Designing a minibinder against a bacterial cupin

A proline, its side chain closed into a ring, sits in a loop of our target, a cupin domain-containing protein from the Terrabacteria group. That loop, with nearby strands, forms the site for a 66-residue minibinder. All structures and binding effects here come from computation, and none from experiment.

The target sequence is: MKVTRVSSDEEGGSHFEDLDVPLEPSGYGSLSQLVPAAGVYFRETPVGGALDFHNAPRRQFIVNLSGCVEIETTDGEKRQLRAGDIMLADDVTGRGHITRDIEGPRRSLFLPLPEDFDIRPWQARDRG

The starting binder is: QKRPLTEEQFEEIAEFAARRGGEMSENNIYYYAAIFLAENGYDFSEEPSEEQVKALAERIEELRRQ

Folding the sequences together gives this model.
């Protein structure tokens, strides 16, 4: 299952990384290992708004339910996320990223994660 | 209609936002204010007024220089 990560390098620049959540097959569907979360925020954002460069206030998933958001990293790369797309906002330091709501209203869930959350099992390098 | 931030909320939000990187546009300040209030158990009876957003921008800049 794809997750788009935004994280900071040592110089404070932000970058995208594609993560893949391993799912274990069962007799009915597939399931990941349990990921603990502190809770859930329900959020609605109007179309046409933007946040200039900002970093994540904490490590969190952002699950998009409707609308379209464009995320821009400091290297100028842009990605559009829509219903069903999941972002890991992991750029808790540095310059952060730009957010532009290009179709809306956008409905989303924010799921704050523990500081010690380990992304390595979701990274292609670590699977290898 | 929501009331403006209290003096305590104003200063707490300014300190929280001043630790963030990036820019402090008005929308960024509204965003950080909302996140701070939710995370600290406030019931959203208050939000920054337009005048307070401008004052927060100045206060945040002052704090970042320290």
């Amino acid at each position: 299952m794809k997750v788009t990560r935004v994280s900071s390098d040592e110089e404070g620049g932000s970058h995208f990384e594609d993560l893949d959540v391993p799912l274990e097959p069962s007799g009915y569907g597939s399931l990941s290992q349990l990921v603990p979360a502190a809770g859930v925020y329900f959020r609605e954002t109007p179309v046409g708004g933007a946040l200039d460069f900002h970093n994540a206030p904490r490590r969190q998933f952002i699950v998009n339910l409707s609308g379209c958001v464009e995320i821009e990293t400091t290297d100028g790369e842009k990605r559009q996320l829509r219903a069903g797309d999941i972002m890991l906002a992991d750029d808790v330091t540095g310059r952060g990223h730009i957010t532009r709501d290009i179709e809306g209203p956008r409905r989303s869930l924010f799921l704050p994660l523990p500081e010690d959350f380990d992304i390595r099992p979701w990274q292609a390098r670590d699977r290898g | 209609q929501k009331r403006p931030l209290t003096e305590e909320q104003f200063e707490e939000i300014a300190e929280f936002a001043a630790r963030r990187g990036g820019e402090m546009s008005e929308n960024n300040i509204y965003y950080y204010a909302a996140i701070f209030l939710a995370e600290n158990g406030y019931d959203f009876s208050e939000e920054p007024s337009e005048e307070q957003v401008k004052a927060l921008a100045e206060r945040i800049e002052e704090l970042r220089r320290q």

The binder meets the site with its second helix and the loop before it. Each trial makes one replacement in the baseline, the best design so far.

The first trial, G22A, is predicted to weaken binding sharply. In the binder's loop, Gly22 only grazes the target's Phe53, Gly94 and Arg95, while alanine rests against its His54. The added packing does not explain the loss, but the loop may need a backbone shape that glycine adopts more easily.

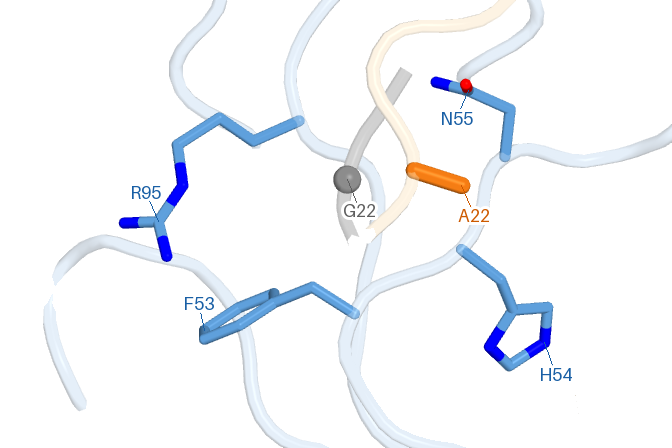
G22A, with the old side chain in gray, the new one in orange and the target's Phe53, His54, Asn55 and Arg95 in blue. Throughout, dashed lines are the polar contacts of just the one model drawn; only those that persist from model to model count as bonds in the text.

With N28Y, computed binding goes far down. Asn28, on the binder's second helix, hydrogen bonds to the backbone of the target's Asp52 and Phe53 and packs against Asp52. The tyrosine variant cannot be placed reliably on the target, perhaps because a large ring cannot stand in for a compact amide.

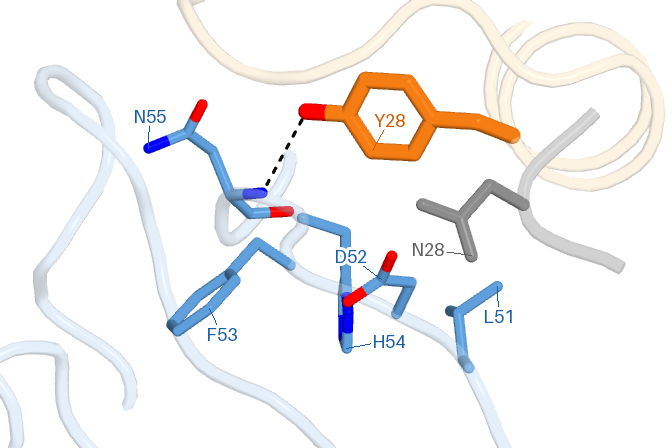
N28Y beside target residues Leu51 through Asn55.

E23G underperforms in silico. The binder's loop residue Glu23 lies against the target's Asp52, despite their like charges, and shares a backbone hydrogen bond with the target's Phe53. Glycine keeps the bond and removes the repulsion, but gives up the packing, which may matter more.

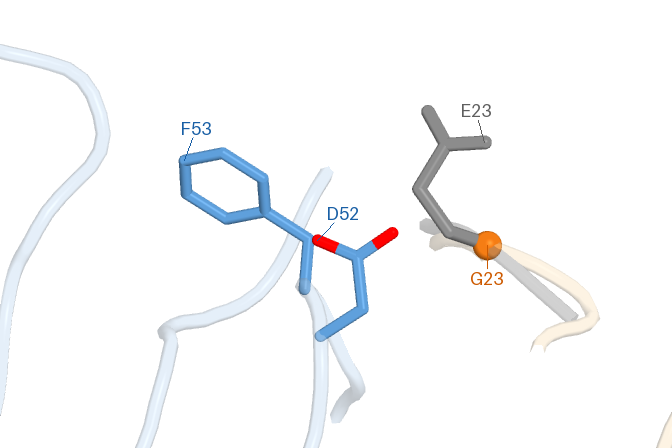
E23G with the target's Asp52 and Phe53.

E46I leaves computed binding about the same. Neither glutamate nor isoleucine at this binder loop position makes lasting contact with the target, and small shifts elsewhere bring no net benefit. The starting design remains the baseline.

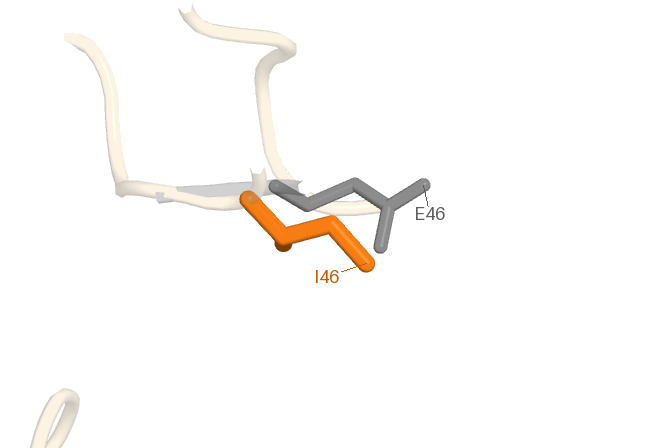
E46I, with no target residue near enough to be drawn.

I35F is predicted to strengthen binding. Ile35, on the binder's second helix, packs only against the target's Pro57. Phenylalanine keeps that contact and reaches the strand residues Tyr41, Arg43 and Phe110, whose rings and flat guanidinium group are natural partners for an aromatic side chain. The binder's Phe16 and Arg20 also settle against the target's loop. Phe35 joins the baseline.

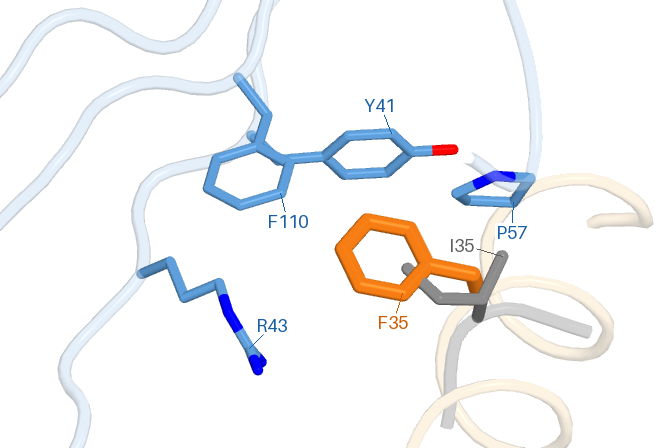
I35F among the target's Tyr41, Arg43, Pro57 and Phe110.

Computed binding goes up with Y31F. On the same binder helix, either ring packs against the target's Arg43, Leu51, His54 and Pro57, so the contacts do not explain the gain. Possibly the tyrosine hydroxyl gives up water without finding a good partner in return. Phe31 is carried forward.

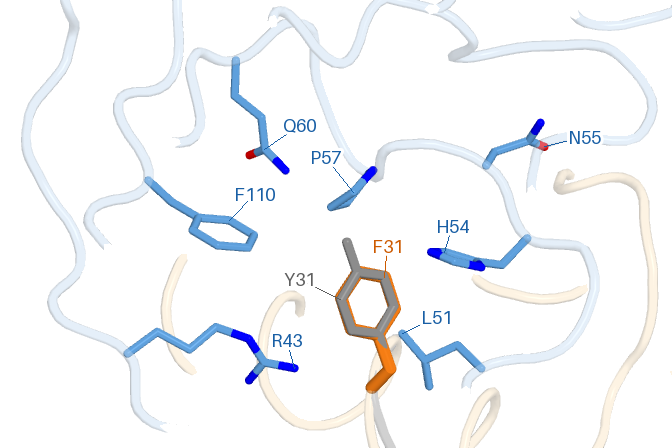
Y31F with target residues including Arg43, Leu51, His54 and Pro57.

N28V is predicted to impair binding severely. Valine packs against the target's Asp52 and His54, but its hydrocarbon side chain cannot make the hydrogen bonds that the binder's Asn28 offers to the target backbone. Together with the tyrosine result, this suggests that the position needs asparagine's particular polar fit.

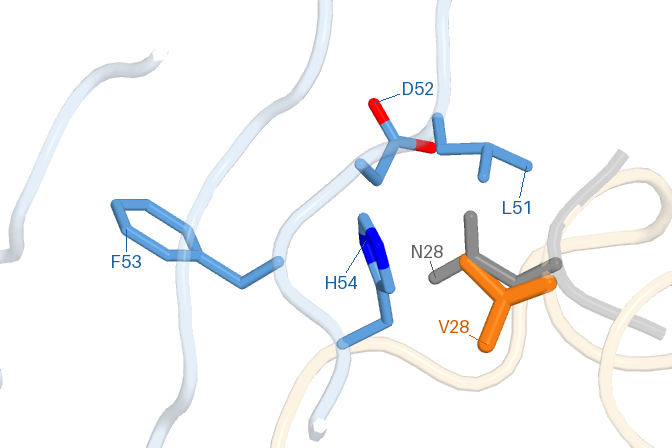
N28V near the target's Leu51, Asp52, Phe53 and His54.

R20Y outperforms the baseline in silico. At this binder loop position, arginine and tyrosine both pack against the target's Asn55 and Pro57 and hydrogen bond to the Pro57 backbone. A stiffer side chain may hold the same arrangement at less cost, though the contacts alone cannot tell us. The binder's Phe35 loses touch with Pro57, and Tyr20 enters the baseline.

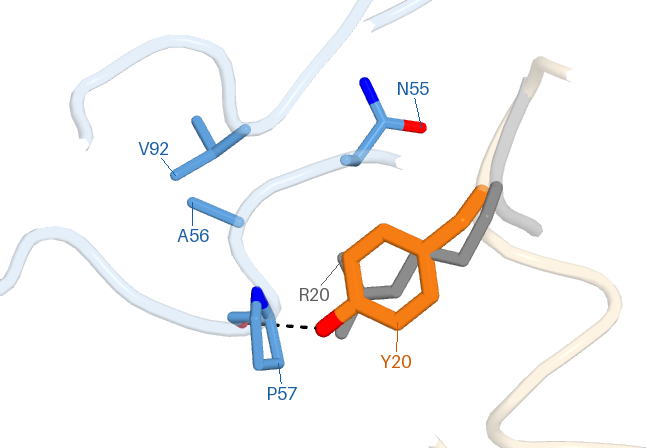
R20Y alongside the target's Asn55, Ala56, Pro57 and Val92.

Y20W is predicted to weaken binding. Tryptophan still lies against the target's Asn55 and Pro57, but the hydrogen bond to the Pro57 backbone disappears. A ring alone seems insufficient: tyrosine combines one with a donor in the right place.

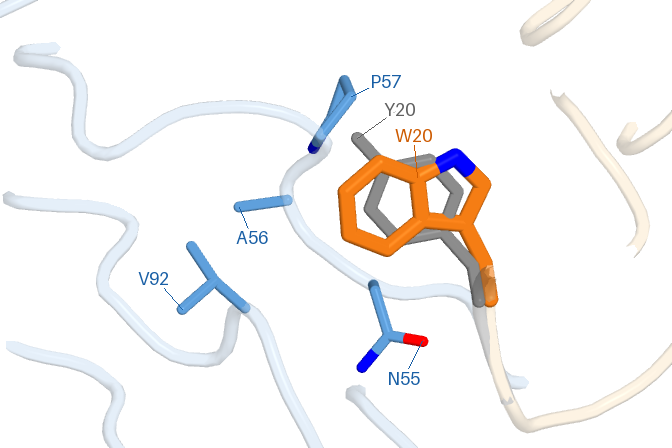
Y20W alongside the target's Asn55, Ala56, Pro57 and Val92.

F16Y makes little difference to computed binding. In the current baseline, this residue on the binder's first helix only brushes the target's Pro57, and tyrosine does likewise. The hydroxyl adds no interaction with the target, and Phe16 stays.

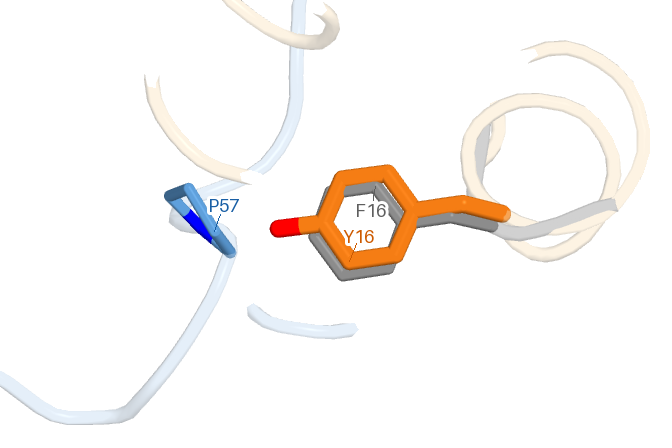
F16Y near the target's Pro57.

With F35L, computed binding goes down. Leucine gives up the packing that the binder's Phe35 makes against the target's Tyr41, Arg43 and Phe110, and touches only Pro57, as the original isoleucine did. Both aliphatic side chains appear to lack the reach and flat face that suit the strand surface.

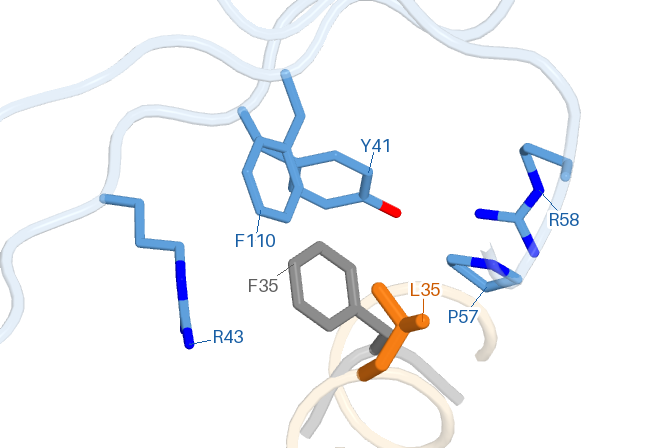
F35L among the target's Tyr41, Arg43, Pro57, Arg58 and Phe110.

Y32N underperforms in silico by a wide margin. Tyr32 extends from the binder's second helix to hydrogen bond with the backbone of the target's Asn55. With asparagine, the model finds no dependable arrangement of the complex. The amide can form hydrogen bonds, but is probably too short to make this one.

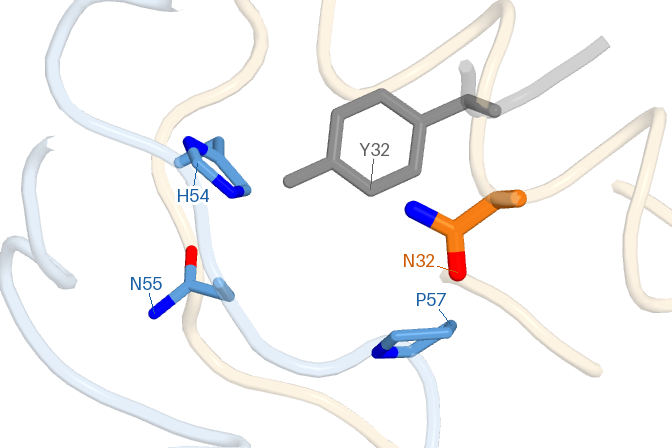
Y32N with the target's His54, Asn55 and Pro57.

Y32G is predicted to impair binding greatly. Again the binder has no reliable placement. Glycine removes the side chain that reaches the target's Asn55, and its flexibility may also loosen the helix.

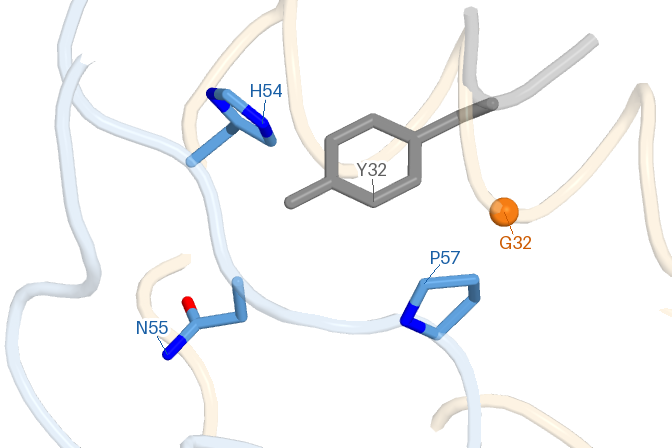
Y32G with the target's His54, Asn55 and Pro57.

Computed binding goes down steeply with Y32A. Alanine makes no lasting target contact, so the bond to the target's Asn55 is lost. The interface also shifts: the binder's Phe31 leaves the target's His54 and Pro57 for Phe110, and its Ser25 bonds to the target's Asp52. Since alanine suits helices, the likely common problem in these variants is the missing tyrosine side chain, which may help seat its neighbors.

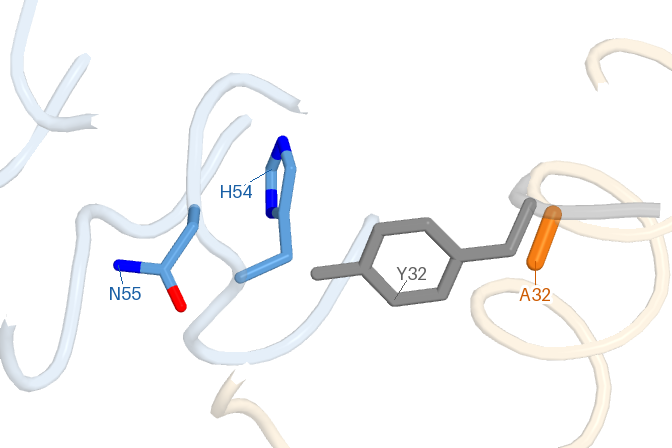
Y32A with the target's His54 and Asn55.

G21S is predicted to weaken binding. The backbone of the binder's Gly21 hydrogen bonds to the target's Asn55. Serine preserves that bond and adds one to the backbone of the target's Gly94, so the contacts give no reason for the decline. As at the neighboring position, glycine's conformational freedom may be what counts.

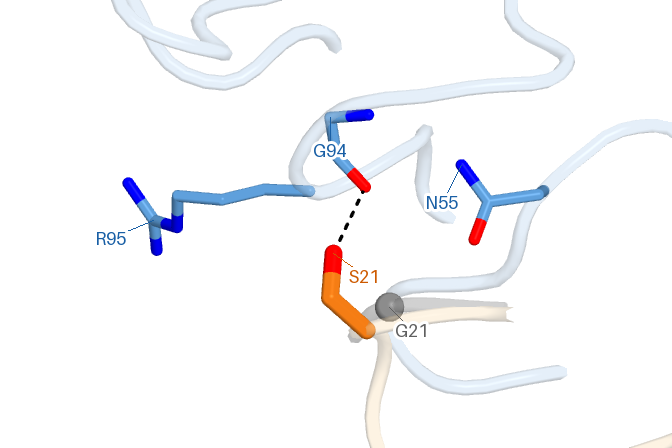
G21S near the target's Asn55, Gly94 and Arg95.

E23G, now tried in the updated baseline, again underperforms in silico. The backbone bond to the target's Phe53 survives, but packing against its Asp52 is lost. A new contact between the binder's Tyr32 and the target's His54 evidently does not compensate.

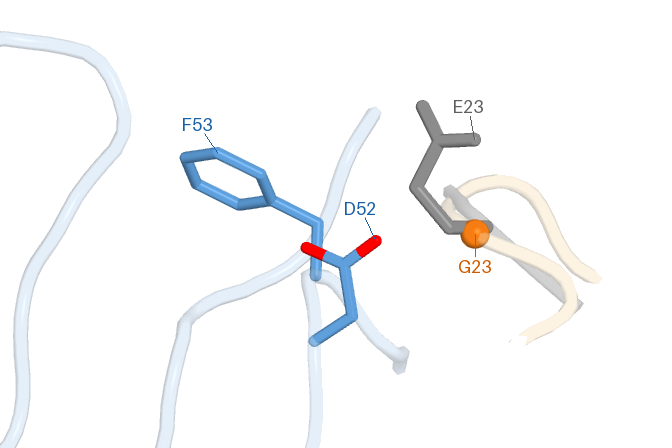
E23G in the updated baseline, with the target's Asp52 and Phe53.

E23I leaves computed binding essentially unchanged. Isoleucine keeps both the packing against the target's Asp52 and the backbone bond to its Phe53, while removing the like-charge pairing. Set beside the glycine trials, this suggests that having a side chain here matters more than its charge. Glu23 stays.

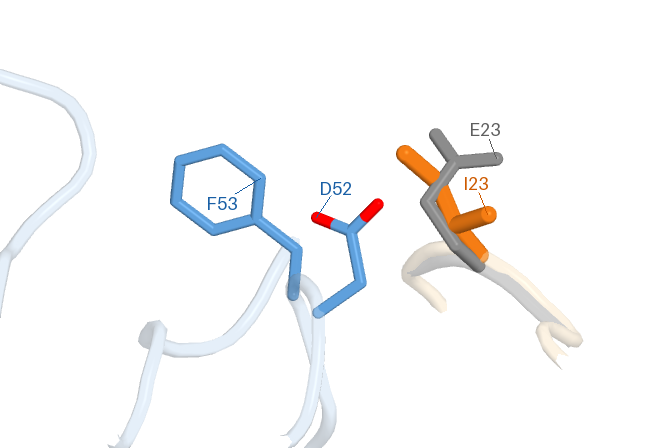
E23I with the target's Asp52 and Phe53.

The best design overall carries I35F, Y31F and R20Y. It far outperforms the starting binder in silico, and its interface is modelled with confidence.

Its sequence is: QKRPLTEEQFEEIAEFAARYGGEMSENNIYFYAAFFLAENGYDFSEEPSEEQVKALAERIEELRRQ

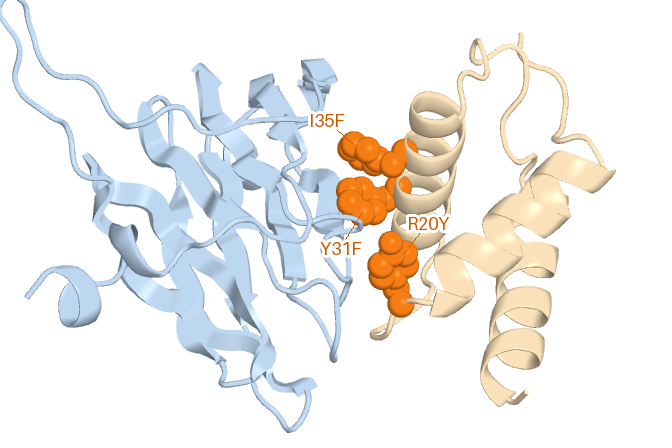
The final complex, with the target in pale blue, the binder in pale orange and the side chains that differ from the start as orange spheres.

For this target, the predictions favor a binder that hydrogen bonds to the backbone of the loop from Asp52 to Pro57. The binder's Asn28 serves the target's Asp52 and Phe53, its Tyr32 reaches Asn55, and its Tyr20 bonds to Pro57 while packing against it. Beside these, they favor plain aromatic rings: binder Phe31 against the target's Leu51, His54 and Pro57, and binder Phe35 against its Tyr41, Arg43 and Phe110. The binder's Asn27 bonds to the target's Ala50 backbone, its Ala38 packs on Tyr41, and its Glu39 forms a salt bridge with Arg58, though no trial tests these positions.

In the binder's loop, the predictions favor glycine at 21 and 22, and a side chain at 23, glutamate or isoleucine, that can rest on the target's Asp52. They argue against glycine at 23, tryptophan at 20, valine or tyrosine at 28, a hydroxyl on the ring at 31, short side chains at 32, and leucine or isoleucine at 35.